# A minibinder for an actinomycete polyketide cyclase

A loop histidine marks this site on a polyketide cyclase from Actinomycetes, and two helices of a 64-residue minibinder gather around it. Every structure and binding outcome here is computed, with nothing measured.

Target: MSENTVPVDGDSAPGAGLTSDDVPDEIVRSVHIEADVQTVWAIVSEPGWFINDGTWTDHEITTEGDVSRVVDPVHGEFTIGTVELDPPRRAVFRWLGGMAGEVDEAQANLVEFMIEDHGSGVVLTVRETGFAGLHDDAAVRRRRFEENSEGWVSELELARVRAEGGG

Starting binder: MSFTYIRYVRRLREFAGRPLTPEELEAVRQLVREYPPDVLDRIKVEIKDGRLYFYLRGKRLIFQ

Folding the sequences together gives this model.
Amino acid sequence: MSENTVPVDGDSAPGAGLTSDDVPDEIVRSVHIEADVQTVWAIVSEPGWFINDGTWTDHEITTEGDVSRVVDPVHGEFTIGTVELDPPRRAVFRWLGGMAGEVDEAQANLVEFMIEDHGSGVVLTVRETGFAGLHDDAAVRRRRFEENSEGWVSELELARVRAEGGG
Amino acid sequence: MSFTYIRYVRRLREFAGRPLTPEELEAVRQLVREYPPDVLDRIKVEIKDGRLYFYLRGKRLIFQ
């Protein structure tokens, strides 16, 4: 039986917070989407779909092999590696550290999107791993973990809205 | 690069009231690469003659 990984009753220790030394290696976040699996798959199988500025943005994408250059009109270019596509339920990418076309697969976090049936729709889950090796300074790892955790909540919401026909 | 860069670009666009230029985007990439997020929060940003200037501890930061 899986352990509870998140306290749920509001009975957290007073004054307790995560220290820089307790940075988890992975982020897991989910959203329920009232859309069919193929609709959600079309969204999350696109390299760099999660590069947005508060609203959904279509990108210009050029792909050679497993490497995609993603051009965002606000943020410029990103390089995304595609590690695995298992249609219609699983897509795995790498954040390839550099924005000006740099690629460093040895230090890129993995980003996995998974789609599972749930009721009349699906649950879309993101799992990002690699924070333990991200940087020598634990405080830097902690802040990147925290910022990406918030980022995934926001991007999953954009995916939900897009998939449900909002837009 | 990560959501740190994306968030910082958004803050600067809101502050400037305009899109960032390619040169400004490159400056931000260098800042995010060089400094942890808590230091990024302490970088002072000014607009002068339509251009962004960045300061840390009173020293103007210079970019390539």

That histidine, target H75, meets binder Y5, I6, V9, L25 and R29. Elsewhere the binder forms salt bridges with target D53, R143 and E150. Each round edits the reference, meaning the best binder so far, and edits carry forward only when they improve on it.

## Round 1: F3→H and R33→K

F3, in helix 1, lies against target W95, N148, G151, W152 and E155, while R33 in helix 2 has no stable contact. The edited binder is predicted to underperform the reference. H3 hydrogen-bonds to target N148 but loses W95 and E155, suggesting that this partly aromatic pocket prefers a larger, nonpolar ring.

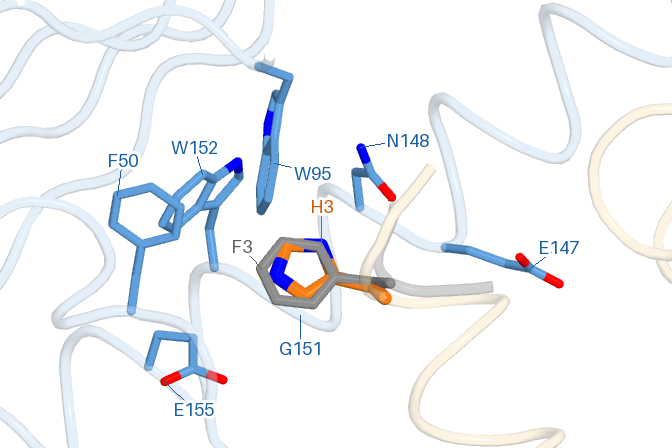
F3→H, with the old side chain gray, the new one orange, and target residues including W95, N148 and W152 blue. The close-ups each come from a single predicted structure, whose polar contacts are dashed; the text counts only contacts that most of the models share.

## Round 2: R33→K and P37→G

R33 has no steady partner, and loop residue P37 rests on target R143 and E147. This variant outperforms the reference in modelled binding, so both edits carry forward. K33 stays free, G37 makes a backbone hydrogen bond to target R143, and binder I6 reaches target W95. Glycine's flexibility may let the loop approach the arginine, though neither edit is tested alone.

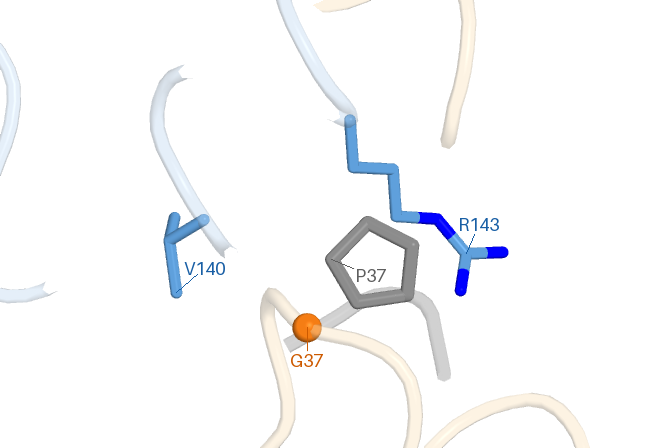
P37→G near target V140 and R143, with the old binder laid onto the new pose.

## Round 3: M1→Y

In the reference, the N-terminal M1 touches target F78 and W95. Predicted binding after the edit remains comparable, and methionine stays. Y1 lies against target G97 instead, apparently trading one modest contact for another.

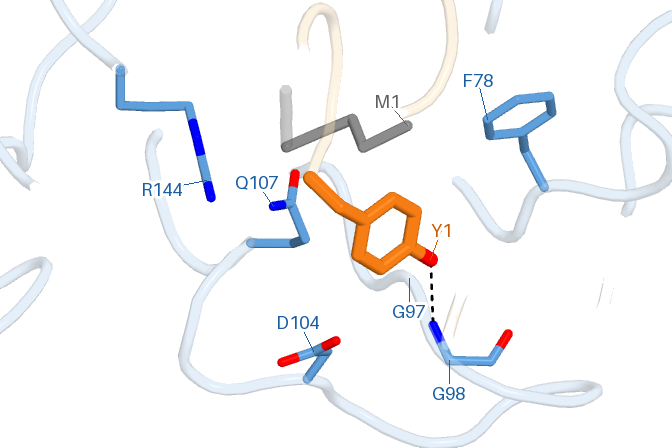
M1→Y near target F78 and G97, with the old binder laid onto the new pose.

## Round 4: R13→K

R13, in helix 1, forms a salt bridge with target D53 and leans on V74. Per the model, lysine probably enhances recognition, and it joins the reference. K13 keeps both contacts, while binder S2 gains a hydrogen bond to target R144, binder R10 bonds to the target N52 backbone, and binder I6 meets target F78. The slimmer cation may let the whole helix seat better.

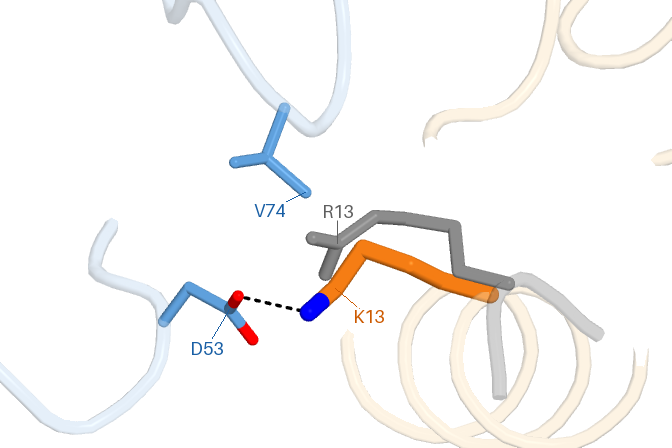
R13→K beside target D53 and V74.

## Round 5: K13→Y and D41→R

K13 pairs with target D53 and touches V74, while D41 in helix 3 pairs with target R143. The variant's predicted engagement fades sharply. Y13 keeps only V74, R41 finds no partner, and the pose shifts. Losing both salt bridges is the likely cause, perhaps compounded by repulsion between R41 and target R143.

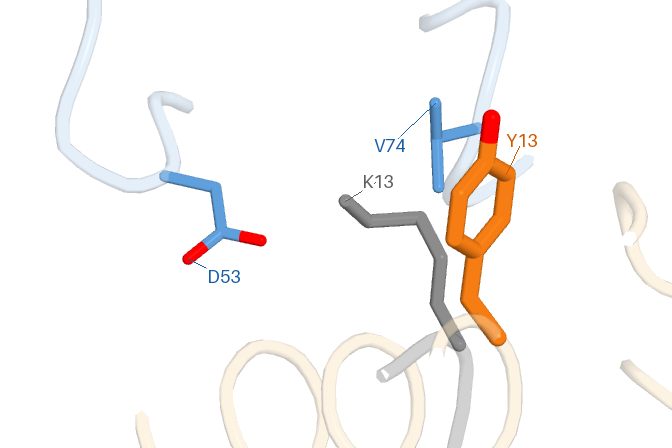
K13→Y beside target D53 and V74.

## Round 6: P19→L and V32→I

Neither P19, in a loop, nor V32, in helix 2, holds a steady target contact. The edited binder is predicted to outbind the reference and replaces it. L19 and binder V9 now both touch target V74, while I32 remains off the interface. A small hydrophobic cluster around V74 plausibly explains the gain, although I32 could contribute indirectly.

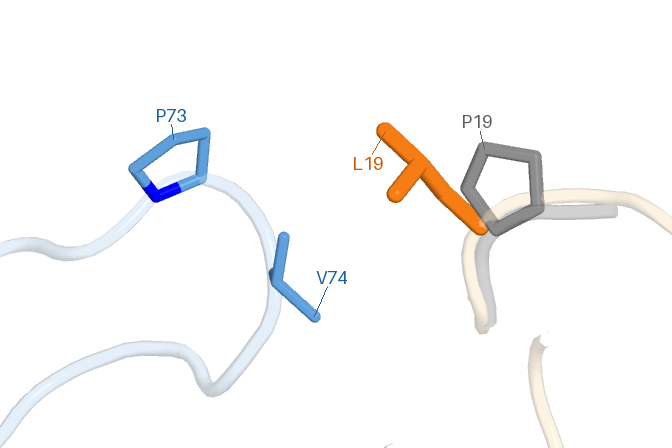
P19→L beside target P73 and V74.

## Round 7: L19→N and L25→S

L19 covers target V74, and L25 in helix 2 rests on target H75. This variant falls far below the reference in computed binding. N19 only grazes target P73 and V74, S25 loses H75, and binder I6 loses its backbone hydrogen bond to that histidine. Small polar side chains probably cannot replace the leucines' nonpolar cover.

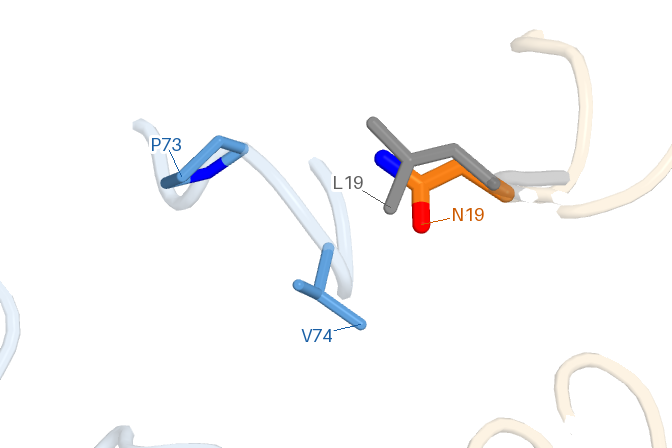
L19→N beside target P73 and V74.

## Round 8: E26→V and Q30→L

In helix 2, E26 brushes target M99 and A100, and Q30 has no lasting contact. Modelled binding remains comparable, so neither edit is kept. Neither new side chain engages the target, so the added hydrophobic surface presumably goes unused.

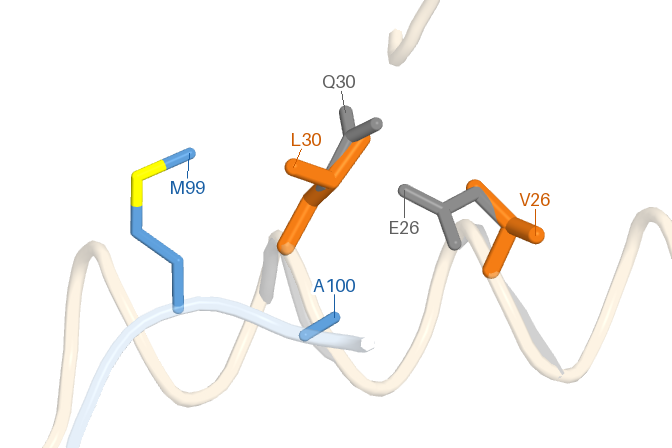
E26→V and Q30→L with target M99 and A100.

## Round 9: K33→I

K33, in helix 2, only skims target A100. Per the model, isoleucine probably leaves recognition intact, and the reference stands. I33 settles against target A100 and E102, but this seemingly peripheral contact brings no clear benefit.

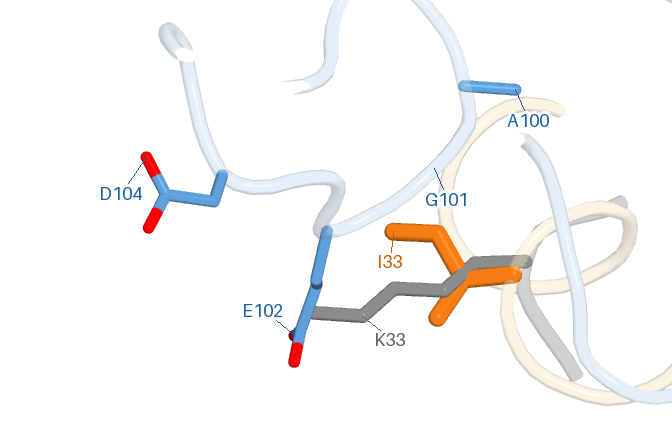
K33→I near target A100 and E102.

## Round 10: E26→F and P36→H

E26 lightly touches target M99 and A100, while loop residue P36 sits on target V140. Engagement is expected to fade steeply. Neither replacement holds a contact, the pose shifts, and helix 1 loses interactions with target N52, V74 and H75. Proline may be setting the loop's shape, but its role cannot be separated from the edit at 26.

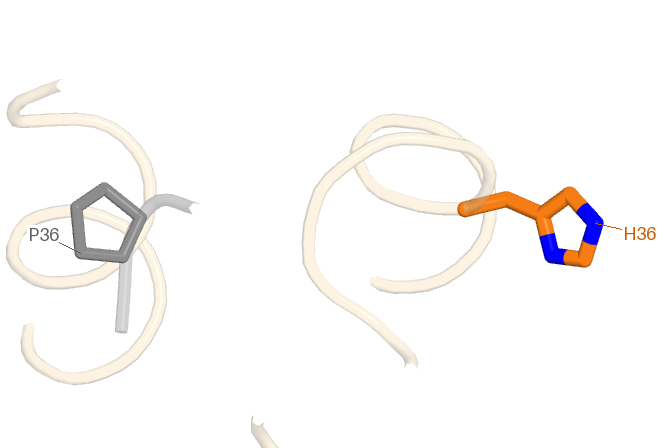
P36→H, with the old binder laid onto the new pose and no target residue close enough to draw.

## Round 11: L25→I and P36→L

L25 contacts target H75, and P36 contacts target V140. The edited binder is predicted to underperform the reference by a wide margin. Both contacts vanish and the pose shifts again. Since both replacements are nonpolar, shape or backbone geometry seems to matter at one or both positions.

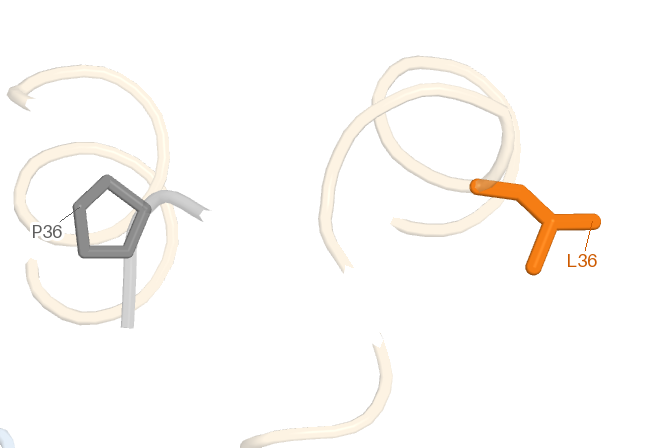
P36→L, with the old binder laid onto the new pose and no target residue within drawing range.

## Round 12: V9→I and E26→P

V9, in helix 1, fits against target V74 and H75, while E26 grazes target M99 and A100. This variant does far worse than the reference in predicted binding. No reliable pose emerges, so contacts cannot explain the result. Proline might disrupt helix 2, or isoleucine might crowd the target loop.

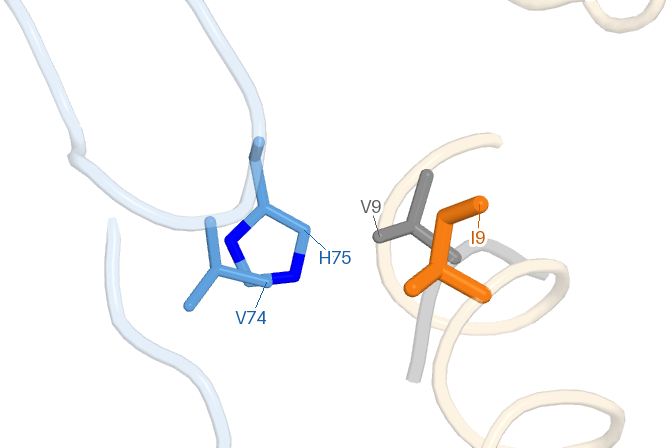
V9→I with target V74 and H75.

## Round 13: E26→D and D38→Y

E26 skims target M99 and A100, and D38 in helix 3 just reaches target R143. Computed binding deteriorates. D26 has no partner and Y38 meets target A139, while the binder's N-terminus rearranges, losing target F78 and the hydrogen bond to R144. That distant change may outweigh the new contact, though which edit causes it is unclear.

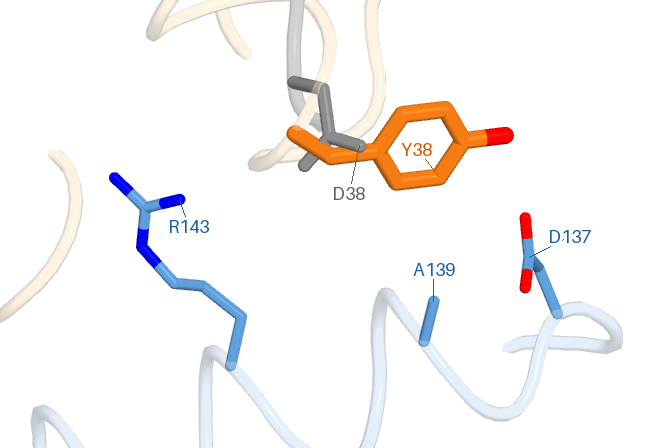
D38→Y near target D137, A139 and R143.

## Round 14: I6→A and D41→E

I6, in helix 1, holds target H75 through packing and a backbone hydrogen bond, and D41 pairs with target R143. Per the model, these edits probably impair recognition. E41 preserves the salt bridge, but A6 scarcely reaches H75, and binder R10 loses its bond to target N52. Lost bulk at position 6 is the likelier explanation.

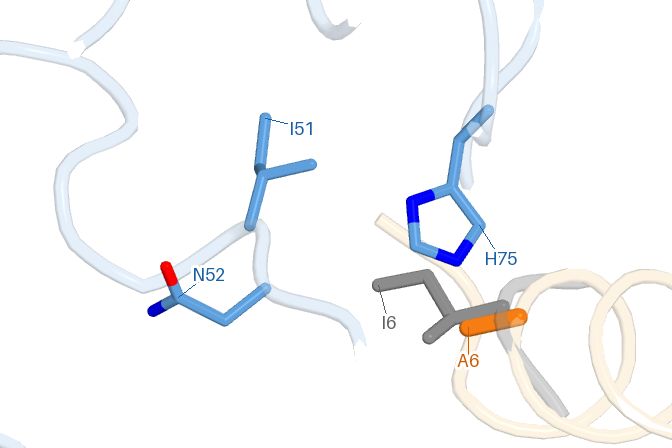
I6→A near target I51, N52 and H75.

## Round 15: K13→R and G37→P

K13 contacts target D53 and V74, and the G37 backbone bonds to target R143. With both starting residues restored, modelled engagement likely fades. R13 keeps the salt bridge but loses V74, and P37 rests on target V140 and R143 without the hydrogen bond. This fits the preference for lysine in round 4, leaving proline's share uncertain.

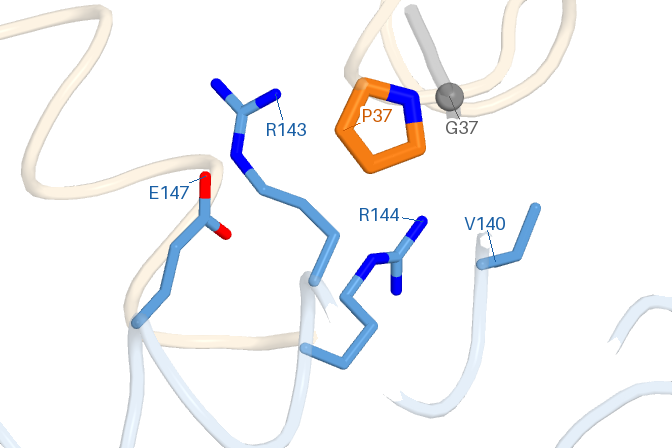
G37→P near target V140, R143, R144 and E147.

## Round 16: T4→S and K13→R

T4, in helix 1, hydrogen-bonds to target E147, while K13 engages target D53 and V74. The edited binder is predicted to underperform the reference. Both replacements keep those contacts, and binder D38 gains a salt bridge to target R143, yet other helix 1 residues lose interactions with target N52, V74 and H75. Arginine may again seat the helix less well, so serine's effect remains unknown.

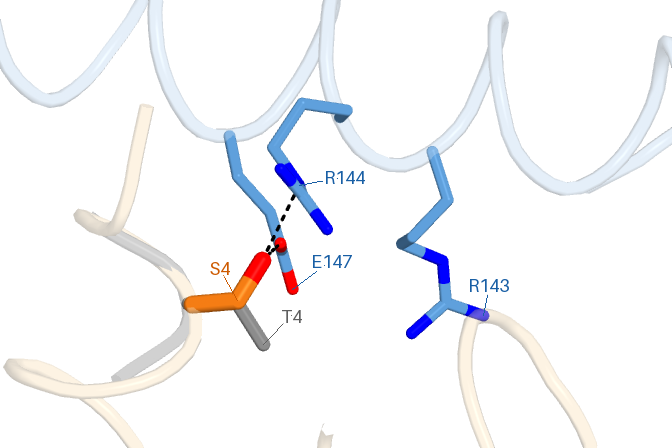
T4→S near target R143, R144 and E147.

## Round 17: S2→K and R10→K

S2, just before helix 1, hydrogen-bonds to target R144, while R10 within the helix links target D53 and the N52 backbone. This variant trails the reference badly in modelled binding. K2 moves to target W95, K10 hardly reaches D53, and the pose shifts. Lysine probably cannot reproduce arginine's branched hydrogen bonding at 10, and target R144 may repel it at 2.

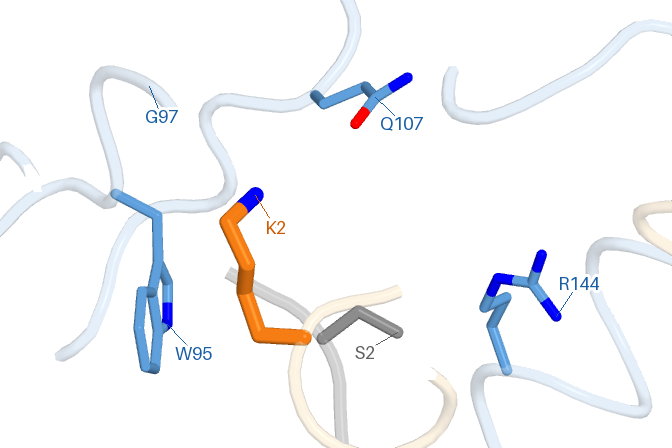
S2→K near target W95 and R144.

## The design with R13→K, P19→L, V32→I, R33→K and P37→G

The best design is the reference established in round 6. It is predicted to bind far better than the start, with a confidently modelled interface.

Final binder: MSFTYIRYVRRLKEFAGRLLTPEELEAVRQLIKEYPGDVLDRIKVEIKDGRLYFYLRGKRLIFQ

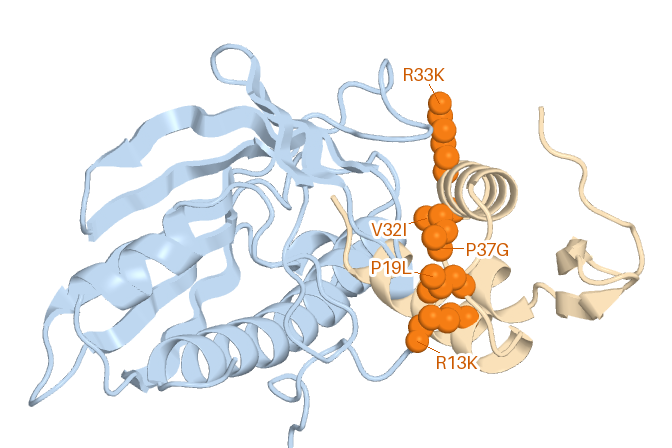
The final complex, with the target pale blue, the binder pale orange and side chains that differ from the start as orange spheres.

## What this target wants

The predictions favor close nonpolar cover of target V74 and H75, supplied by binder I6, V9, L19 and L25, with binder Y5 and R29 hydrogen-bonding to the H75 backbone. They also favor a nonpolar aromatic ring at binder position 3, against target G151 and W152.

Around this core, they favor specific polar partners. Target D53 is best served by arginine at binder position 10 and lysine at 13, the latter being the only gain traced to a single edit. Target R143 takes an acid at binder 41 and the backbone of binder G37, with the neighboring P36 resting on target V140. Small hydroxyl side chains at binder 2 and 4 suit target R144 and E147.

Hydrophobic edits at binder 1, 30 and 33, or valine at 26, bring no predicted gain. The predictions argue against breaking the salt bridges, shrinking or reshaping the side chains around target H75, replacing binder P36, or putting proline inside helix 2, although each of these cautions rests on paired edits.